Nanobody variants against a putative bacterial toxin-antitoxin nuclease

The starting design is a nanobody that sits across helices and strands of its target, a putative nuclease from a predicted bacterial toxin-antitoxin system. All structures and binding effects described here are computed, not measured.

Target sequence: MKFLIDECLSPDLVLVAQQVGHEAHHLVRIGKAGWKDWNVLRYVADGDFVLVTNNASDFRRLYAVQPLHAGLVIIIPNVGRVVQRQLFKAALDQLAELGEPVNQVLEIDLVGDEVTIGVYDLPVET

Starting nanobody: EVQLVESGGGLVQPGGSLRLSCAASGFTFSDSDMSWVRQAPGKGLEWIGRIYTGGYTYYNPSLKSLVTISRDNSKNTLYLQMNSLRAEDTATYYCAKDKRGGRRYGSPEAYDYWGQGTTVTVSS

Predicted starting complex, target first:
Amino acid sequence: MKFLIDECLSPDLVLVAQQVGHEAHHLVRIGKAGWKDWNVLRYVADGDFVLVTNNASDFRRLYAVQPLHAGLVIIIPNVGRVVQRQLFKAALDQLAELGEPVNQVLEIDLVGDEVTIGVYDLPVET
Amino acid sequence: EVQLVESGGGLVQPGGSLRLSCAASGFTFSDSDMSWVRQAPGKGLEWIGRIYTGGYTYYNPSLKSLVTISRDNSKNTLYLQMNSLRAEDTATYYCAKDKRGGRRYGSPEAYDYWGQGTTVTVSS
């Protein structure tokens, strides 16, 4: 799979994806820092990237009207880079079970020391 | 030589609890993600859960209310606590060392090393 890591998340997530054989880029590292959400969406769509973000509200709305997308991963908690790596590792483990998350959203959260992952379709059935 | 040795299996009454242990040697336990996997008689492998090097856990959703995985890096030991056991929990329980990921949980290729297993029988 190909991942694009949002600027609000650690660039370390690129290494996590690469370690298990995926392609990944970070918005800051490719010189696209400060892009508005619609620029990010166009870039993601053109490249068939799975977007990884912590901005749940904005991207849930934007992806609700995308008839076809390669998938969305939302890291829900505001946590440091060490914890972000572990949450993304768990997301990648779940993606190994699911396959390519076409028109799906994975939301990763923490309850104490337990990682939780919700998976749902977005847009809802067309 | 890498070894994973499960223990603590046996016969238990329905509704009972059991704690399994897995003693690890021959690798750096604290640097490894670890899983518990089970196989009921005549069934395929069922992944129970994983504990990451940072101590965070992720469970099979169908089992998460029944199980707790923990690790003690100072003793190179992985634990599985099971509660409210049912007849369908009768299985051989395996400790496994995860590969880097990117493999399906139920695939043997997801794991570098396996234990011999310990058998749990839930029967009245």

Numbering is sequential along each chain, and residues belong to the binder unless marked as the target's. In CDR2, Arg50 and Tyr52 engage target Asp93, Thr57 pairs backbones with target Asp113 and Val115, and Tyr58 reaches target Gln94. CDR3 lays Tyr105 against the target helix bearing Asp93 and Glu97.

The first candidate, R104P, replaces a CDR3 arginine resting against target Glu97. It ranks higher than the start and becomes the running best. Pro104 meets target Ala96, while Arg100 loosens from target Gln19. The compact ring probably suits the small nonpolar alanine and may stiffen the loop.

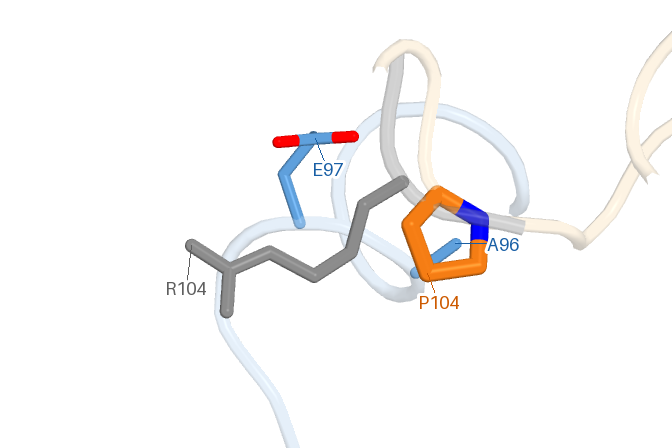
R104P beside target Ala96 and Glu97, with the old side chain gray, the new one orange and target residues blue. Each close-up shows one of several predicted models, with close polar atoms joined by dashes; a bond that most other predictions lack is treated as absent in the text.

R100G+P104R+Y105T alters the loosely held Arg100, the proline on target Ala96 and the tyrosine on target Asp93, Gln94 and Glu97. Predicted affinity falls. Thr105 hydrogen-bonds to target Glu97, but the packing of both rings is gone, a plausible cost.

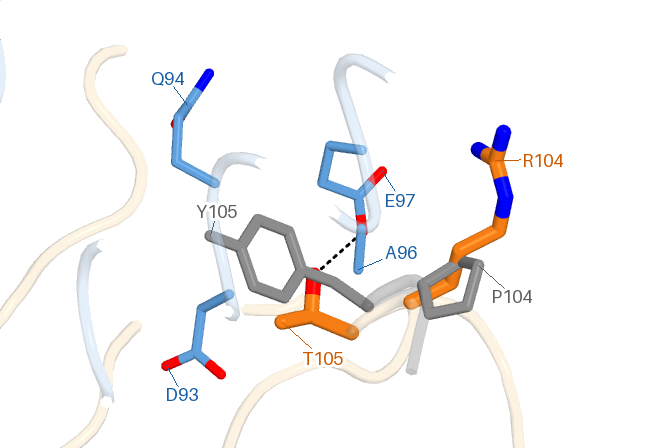
Y105T and P104R with target Asp93, Gln94, Ala96 and Glu97.

T57W+G106S changes the backbone-paired threonine and a glycine grazing target Glu97. The pair is predicted to boost binding and is carried forward. Trp57 keeps the backbone bonds and covers target Asp113 and Glu114, and Pro104 now reaches target Glu97. The added packing may explain the gain.

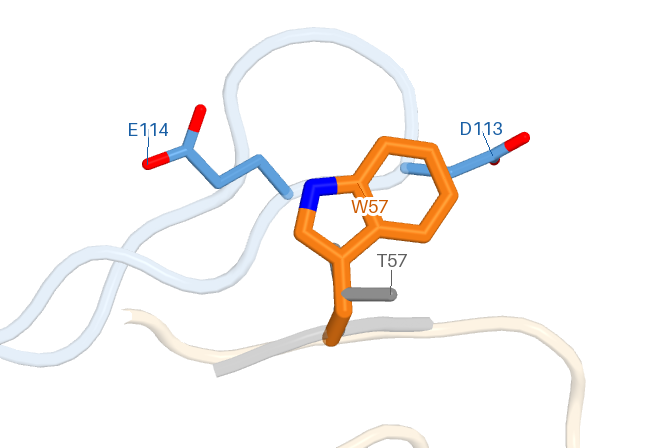
T57W with target Asp113 and Glu114.

G101L+G102E replaces CDR3 glycines that skim target Val20. This candidate ranks lower than the running best. Glu102 reaches target His22 and Ala96, while Leu101 finds no steady partner. The loop may need glycine's flexibility more than new contacts.

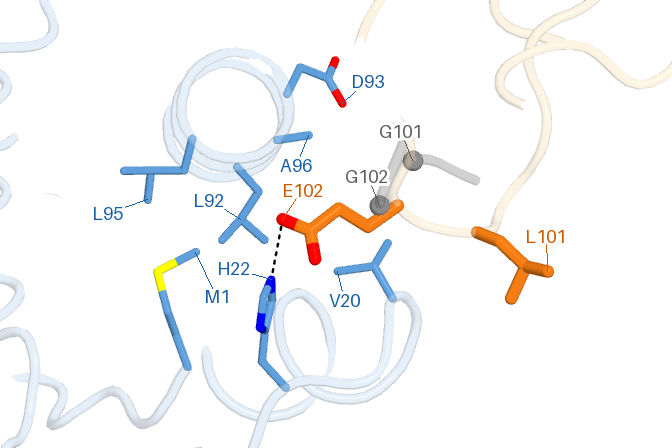
G102E and G101L near target Val20, His22 and Ala96.

Y56L+W57T+R100G exchanges a tyrosine lying on target Val83, Gln86, Leu110 and Asp113, the tryptophan over target Asp113 and Glu114, and an arginine brushing target Gln19. Predicted affinity rises, making this the running best. Leu56 trades target Val83 for Val115 and may fit this partly nonpolar patch better, though its share cannot be separated out. Thr57 adds a side-chain hydrogen bond to the backbone of target Asp113.

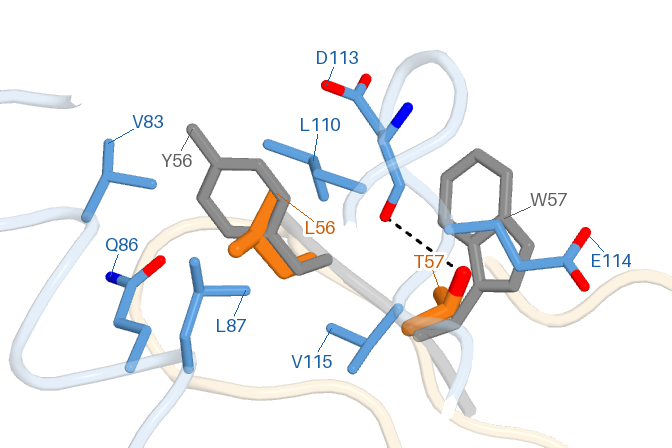
Y56L and W57T with target Val83, Gln86, Leu110, Asp113 and Val115.

G55K+L56I+S106H alters a glycine near target Asp113, the new leucine, and a serine now hydrogen-bonded to target Glu97. The set is predicted to diminish binding. Lys55 gains a salt bridge to target Asp113, but Ile56 misses target Val115 and His106 lacks the serine's side-chain bond, losses that may outweigh it.

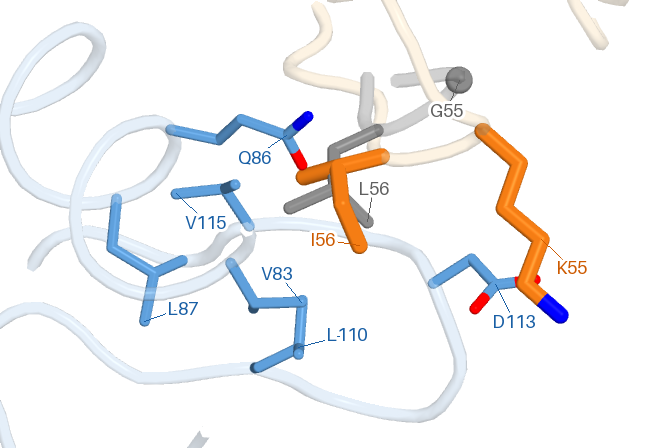
L56I and G55K with target Gln86, Leu110, Asp113 and Val115.

R50F+G101L+S106Y replaces the arginine salt-bridged to target Asp93, a glycine near target Val20 and the serine on target Glu97. It ranks far lower, and no reliable bound arrangement emerges. Phenylalanine cannot pair with the aspartate's charge, which is one possible cause.

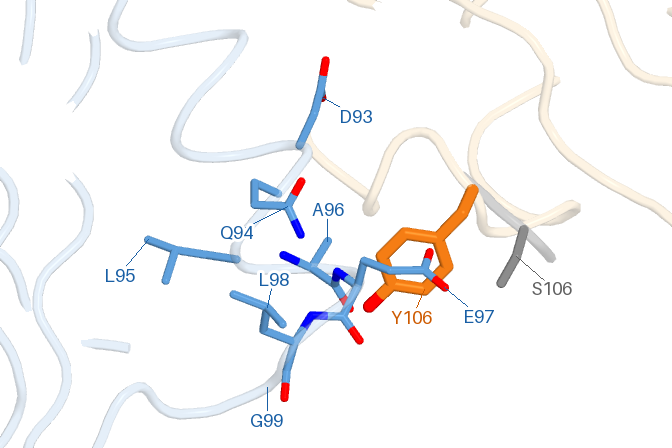
S106Y laid onto the earlier design's pose, beside target Ala96, Glu97 and Leu98.

G54R+G101R+Y105T changes glycines near target Gln86 and Val20, plus the tyrosine on target Asp93, Gln94 and Glu97. The result is expected to be a much weaker binder, and its placement is uncertain. Crowding by the arginines or loss of the ring could be responsible.

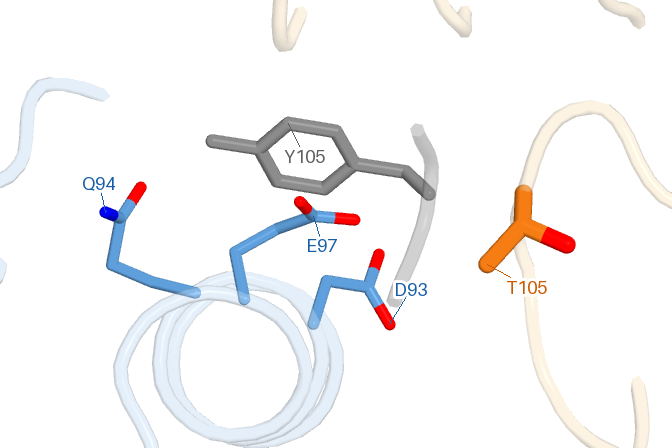
Y105T with target Asp93, Gln94 and Glu97.

In Y52H+R103M+P104K, the outgoing tyrosine covers target Lys89 and Ala90 and bonds to Asp93, the arginine grazes target Ala96, and the proline rests on target Ala96 and Glu97. Predicted affinity falls sharply, with no dependable pose. Histidine may be too short for the tyrosine's bond, and lysine may loosen the loop.

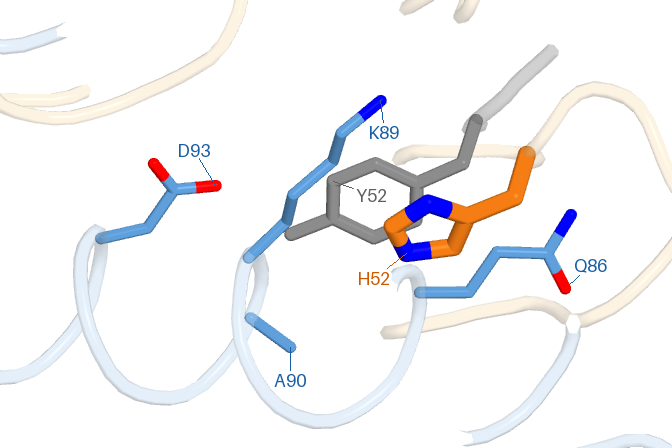
Y52H with target Gln86, Lys89, Ala90 and Asp93.

T57R+G100Y+S106Y replaces the threonine on target Asp113 and Val115, a glycine near target Val20 and the serine on target Glu97. It ranks lower. Arg57 forms a salt bridge to target Asp113 and Tyr100 meets target Gln19. However, position 106 loses its hydrogen bonds and Tyr52 leaves target Ala90 and Asp93, which probably matters more.

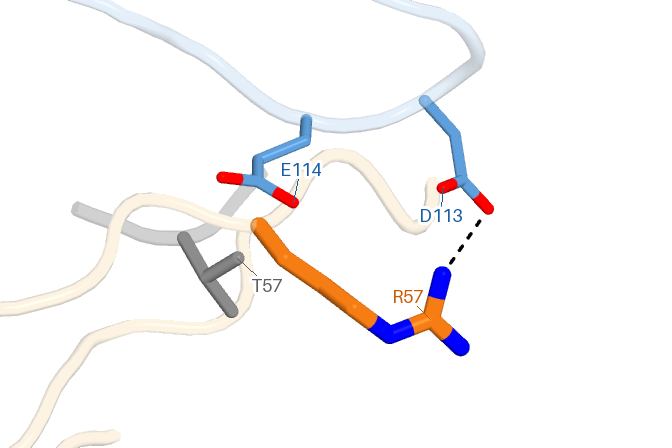
T57R with target Asp113 and Glu114.

L56M+S106Y changes the leucine against target Leu110 and Val115 and the serine bonded to target Glu97. Together they are predicted to be severely damaging. Without a trustworthy pose, contacts cannot show which change is responsible.

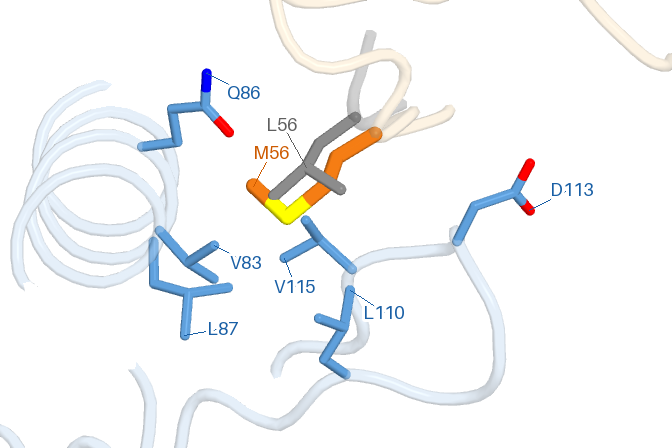
L56M with target Gln86, Leu110, Asp113 and Val115.

Y52H+Y59F+Y105W swaps tyrosines that touch target Asp93, Glu114 and Glu97, respectively. This candidate ranks far lower and cannot be placed with confidence. Aromatic character alone seems insufficient, perhaps because the hydroxyls at 52 and 105 make hydrogen bonds.

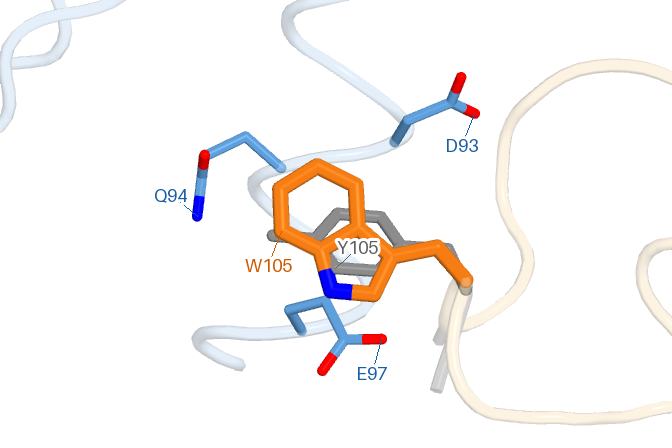
Y105W with target Asp93, Gln94 and Glu97.

G55K+T57K+Y105N alters the glycine and threonine beside target Asp113 and the tyrosine on the target helix. A weaker binder is expected. Lys57 forms a salt bridge to target Asp113, but Asn105 holds only target Glu97, and Ser106 loses its side-chain bond there. The new charge pair apparently fails to compensate.

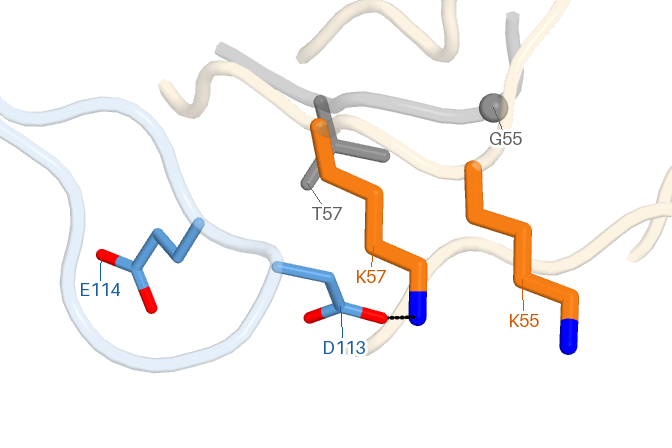
T57K and G55K with target Asp113 and Glu114.

G54D+P104G+Y105S replaces a glycine near target Gln86 and both CDR3 rings around target Glu97. Predicted affinity falls. Asp54 meets target Gln86 and the CDR3 backbone gains hydrogen bonds to target Asp93, but these probably cannot replace the rings' packing and rigidity.

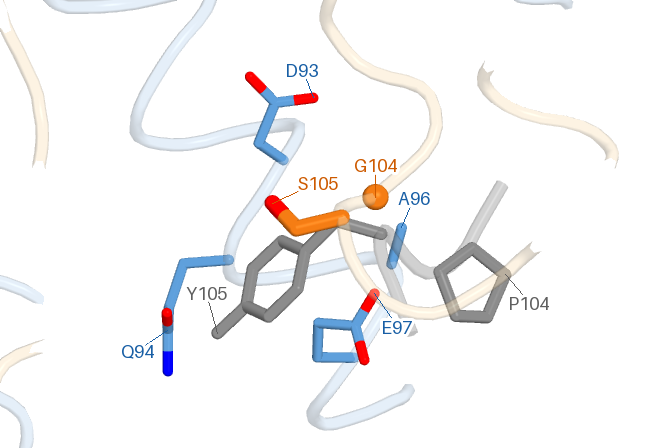
Y105S and P104G with target Asp93, Gln94, Ala96 and Glu97.

D33G+Y59D+R103I changes a CDR1 aspartate salt-bridged to target Lys89, the tyrosine on target Glu114 and the arginine near target Ala96. It is predicted to diminish binding greatly, leaving no credible pose. Glycine cannot keep the bridge, and Asp59 may repel target Glu114.

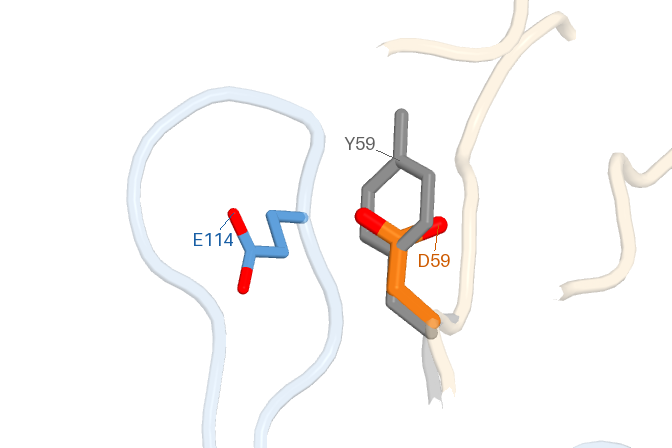
Y59D laid onto the earlier design's pose, beside target Glu114.

P104K+S106Y replaces the proline on target Ala96 and Glu97 and the serine bonded to that glutamate. The pair ranks far lower. Both new residues lean on target Glu97, but the alanine contact, the serine's bonds and the Tyr105 bond to target Gln94 vanish, suggesting a poorly seated loop.

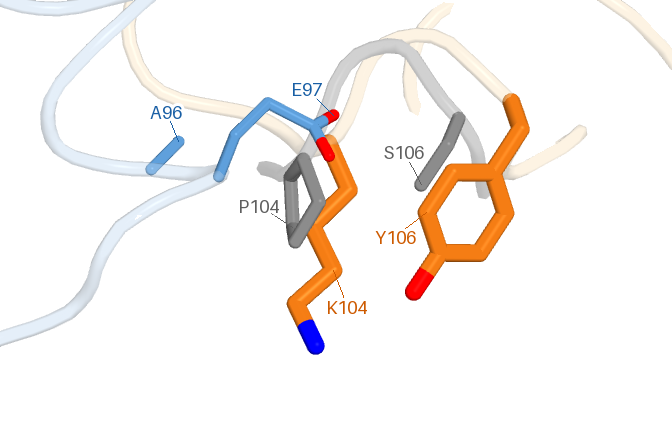
P104K and S106Y with target Ala96 and Glu97.

Y52I+L56F changes the tyrosine on target Lys89, Ala90 and Asp93 and the leucine on target Leu110 and Val115. Predicted affinity falls steeply. Phe56 keeps the leucine's partners, but Ile52 reaches only target Gln86, and Tyr58 shifts from target Gln94 and Ile117 toward Ala90 and Asp93. That rearrangement may account for the drop.

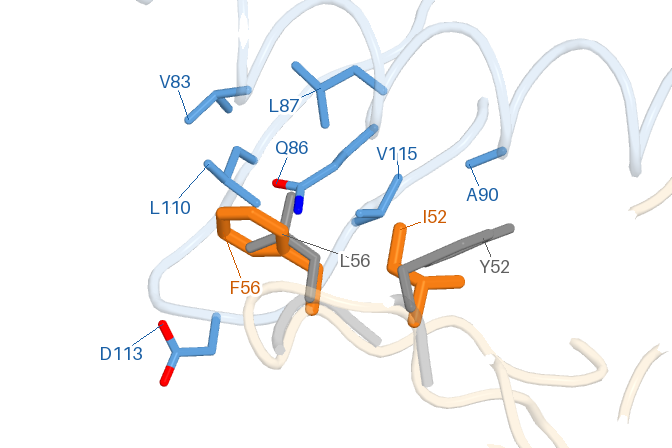
L56F and Y52I with target Val83, Gln86, Ala90, Leu110 and Val115.

Y58R+Y59N+G100M replaces a tyrosine on target Gln94, Val115 and Ile117, another on target Glu114, and the glycine near target Val20. The set is predicted to be advantageous and is kept. Arg58 and Asn59 retain those partners, Met100 meets target Gln19, and Tyr52 and Gly54 engage target Gln86. These gains, perhaps helped by arginine's charge on an acidic surface, seem to outweigh the costs: framework Lys64 loses its salt bridge to target Glu114, Pro104 leaves target Glu97, and Arg50 nears the like-charged target Lys89.

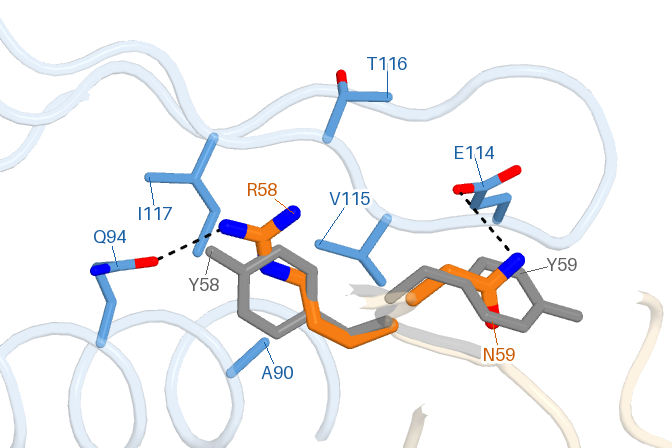
Y58R and Y59N with target Gln94, Glu114, Val115 and Ile117.

This last candidate is the overall best. It carries Y56L+Y58R+Y59N+R100M+R104P+G106S, ranks far higher than the start and has a confidently predicted interface.

Final nanobody: EVQLVESGGGLVQPGGSLRLSCAASGFTFSDSDMSWVRQAPGKGLEWIGRIYTGGLTRNNPSLKSLVTISRDNSKNTLYLQMNSLRAEDTATYYCAKDKMGGRPYSSPEAYDYWGQGTTVTVSS

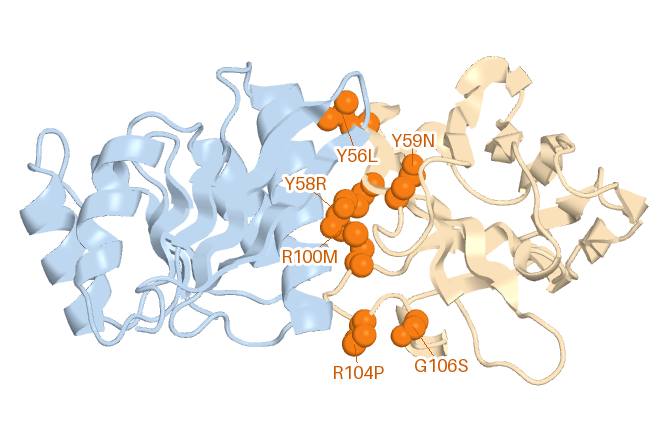
The final complex, with the target pale blue, the binder pale orange and side chains that differ from the start as orange spheres.

The predictions favor a binder that holds the target's helix and neighboring strand together, though most changes come in groups, so individual roles are inferred. On the helix, they favor Asp33 opposite target Lys89, and Arg50 and Tyr52 opposite target Asp93. Around target Ala96 and Glu97, they favor rigid Pro104, aromatic Tyr105 and a small residue such as Ser106. Along the strand, they favor leucine at 56 against target Leu110 and Val115, backbone pairing at 57, and a long hydrogen-bonding side chain at 58 spanning target Gln94 and Ile117.

The predictions argue against replacing Tyr52 or Tyr105, putting bulky rings at 106, or giving side chains to the glycines at 54, 55, 101 and 102. Added salt bridges to target Asp113 bring no net predicted gain when contacts elsewhere are given up.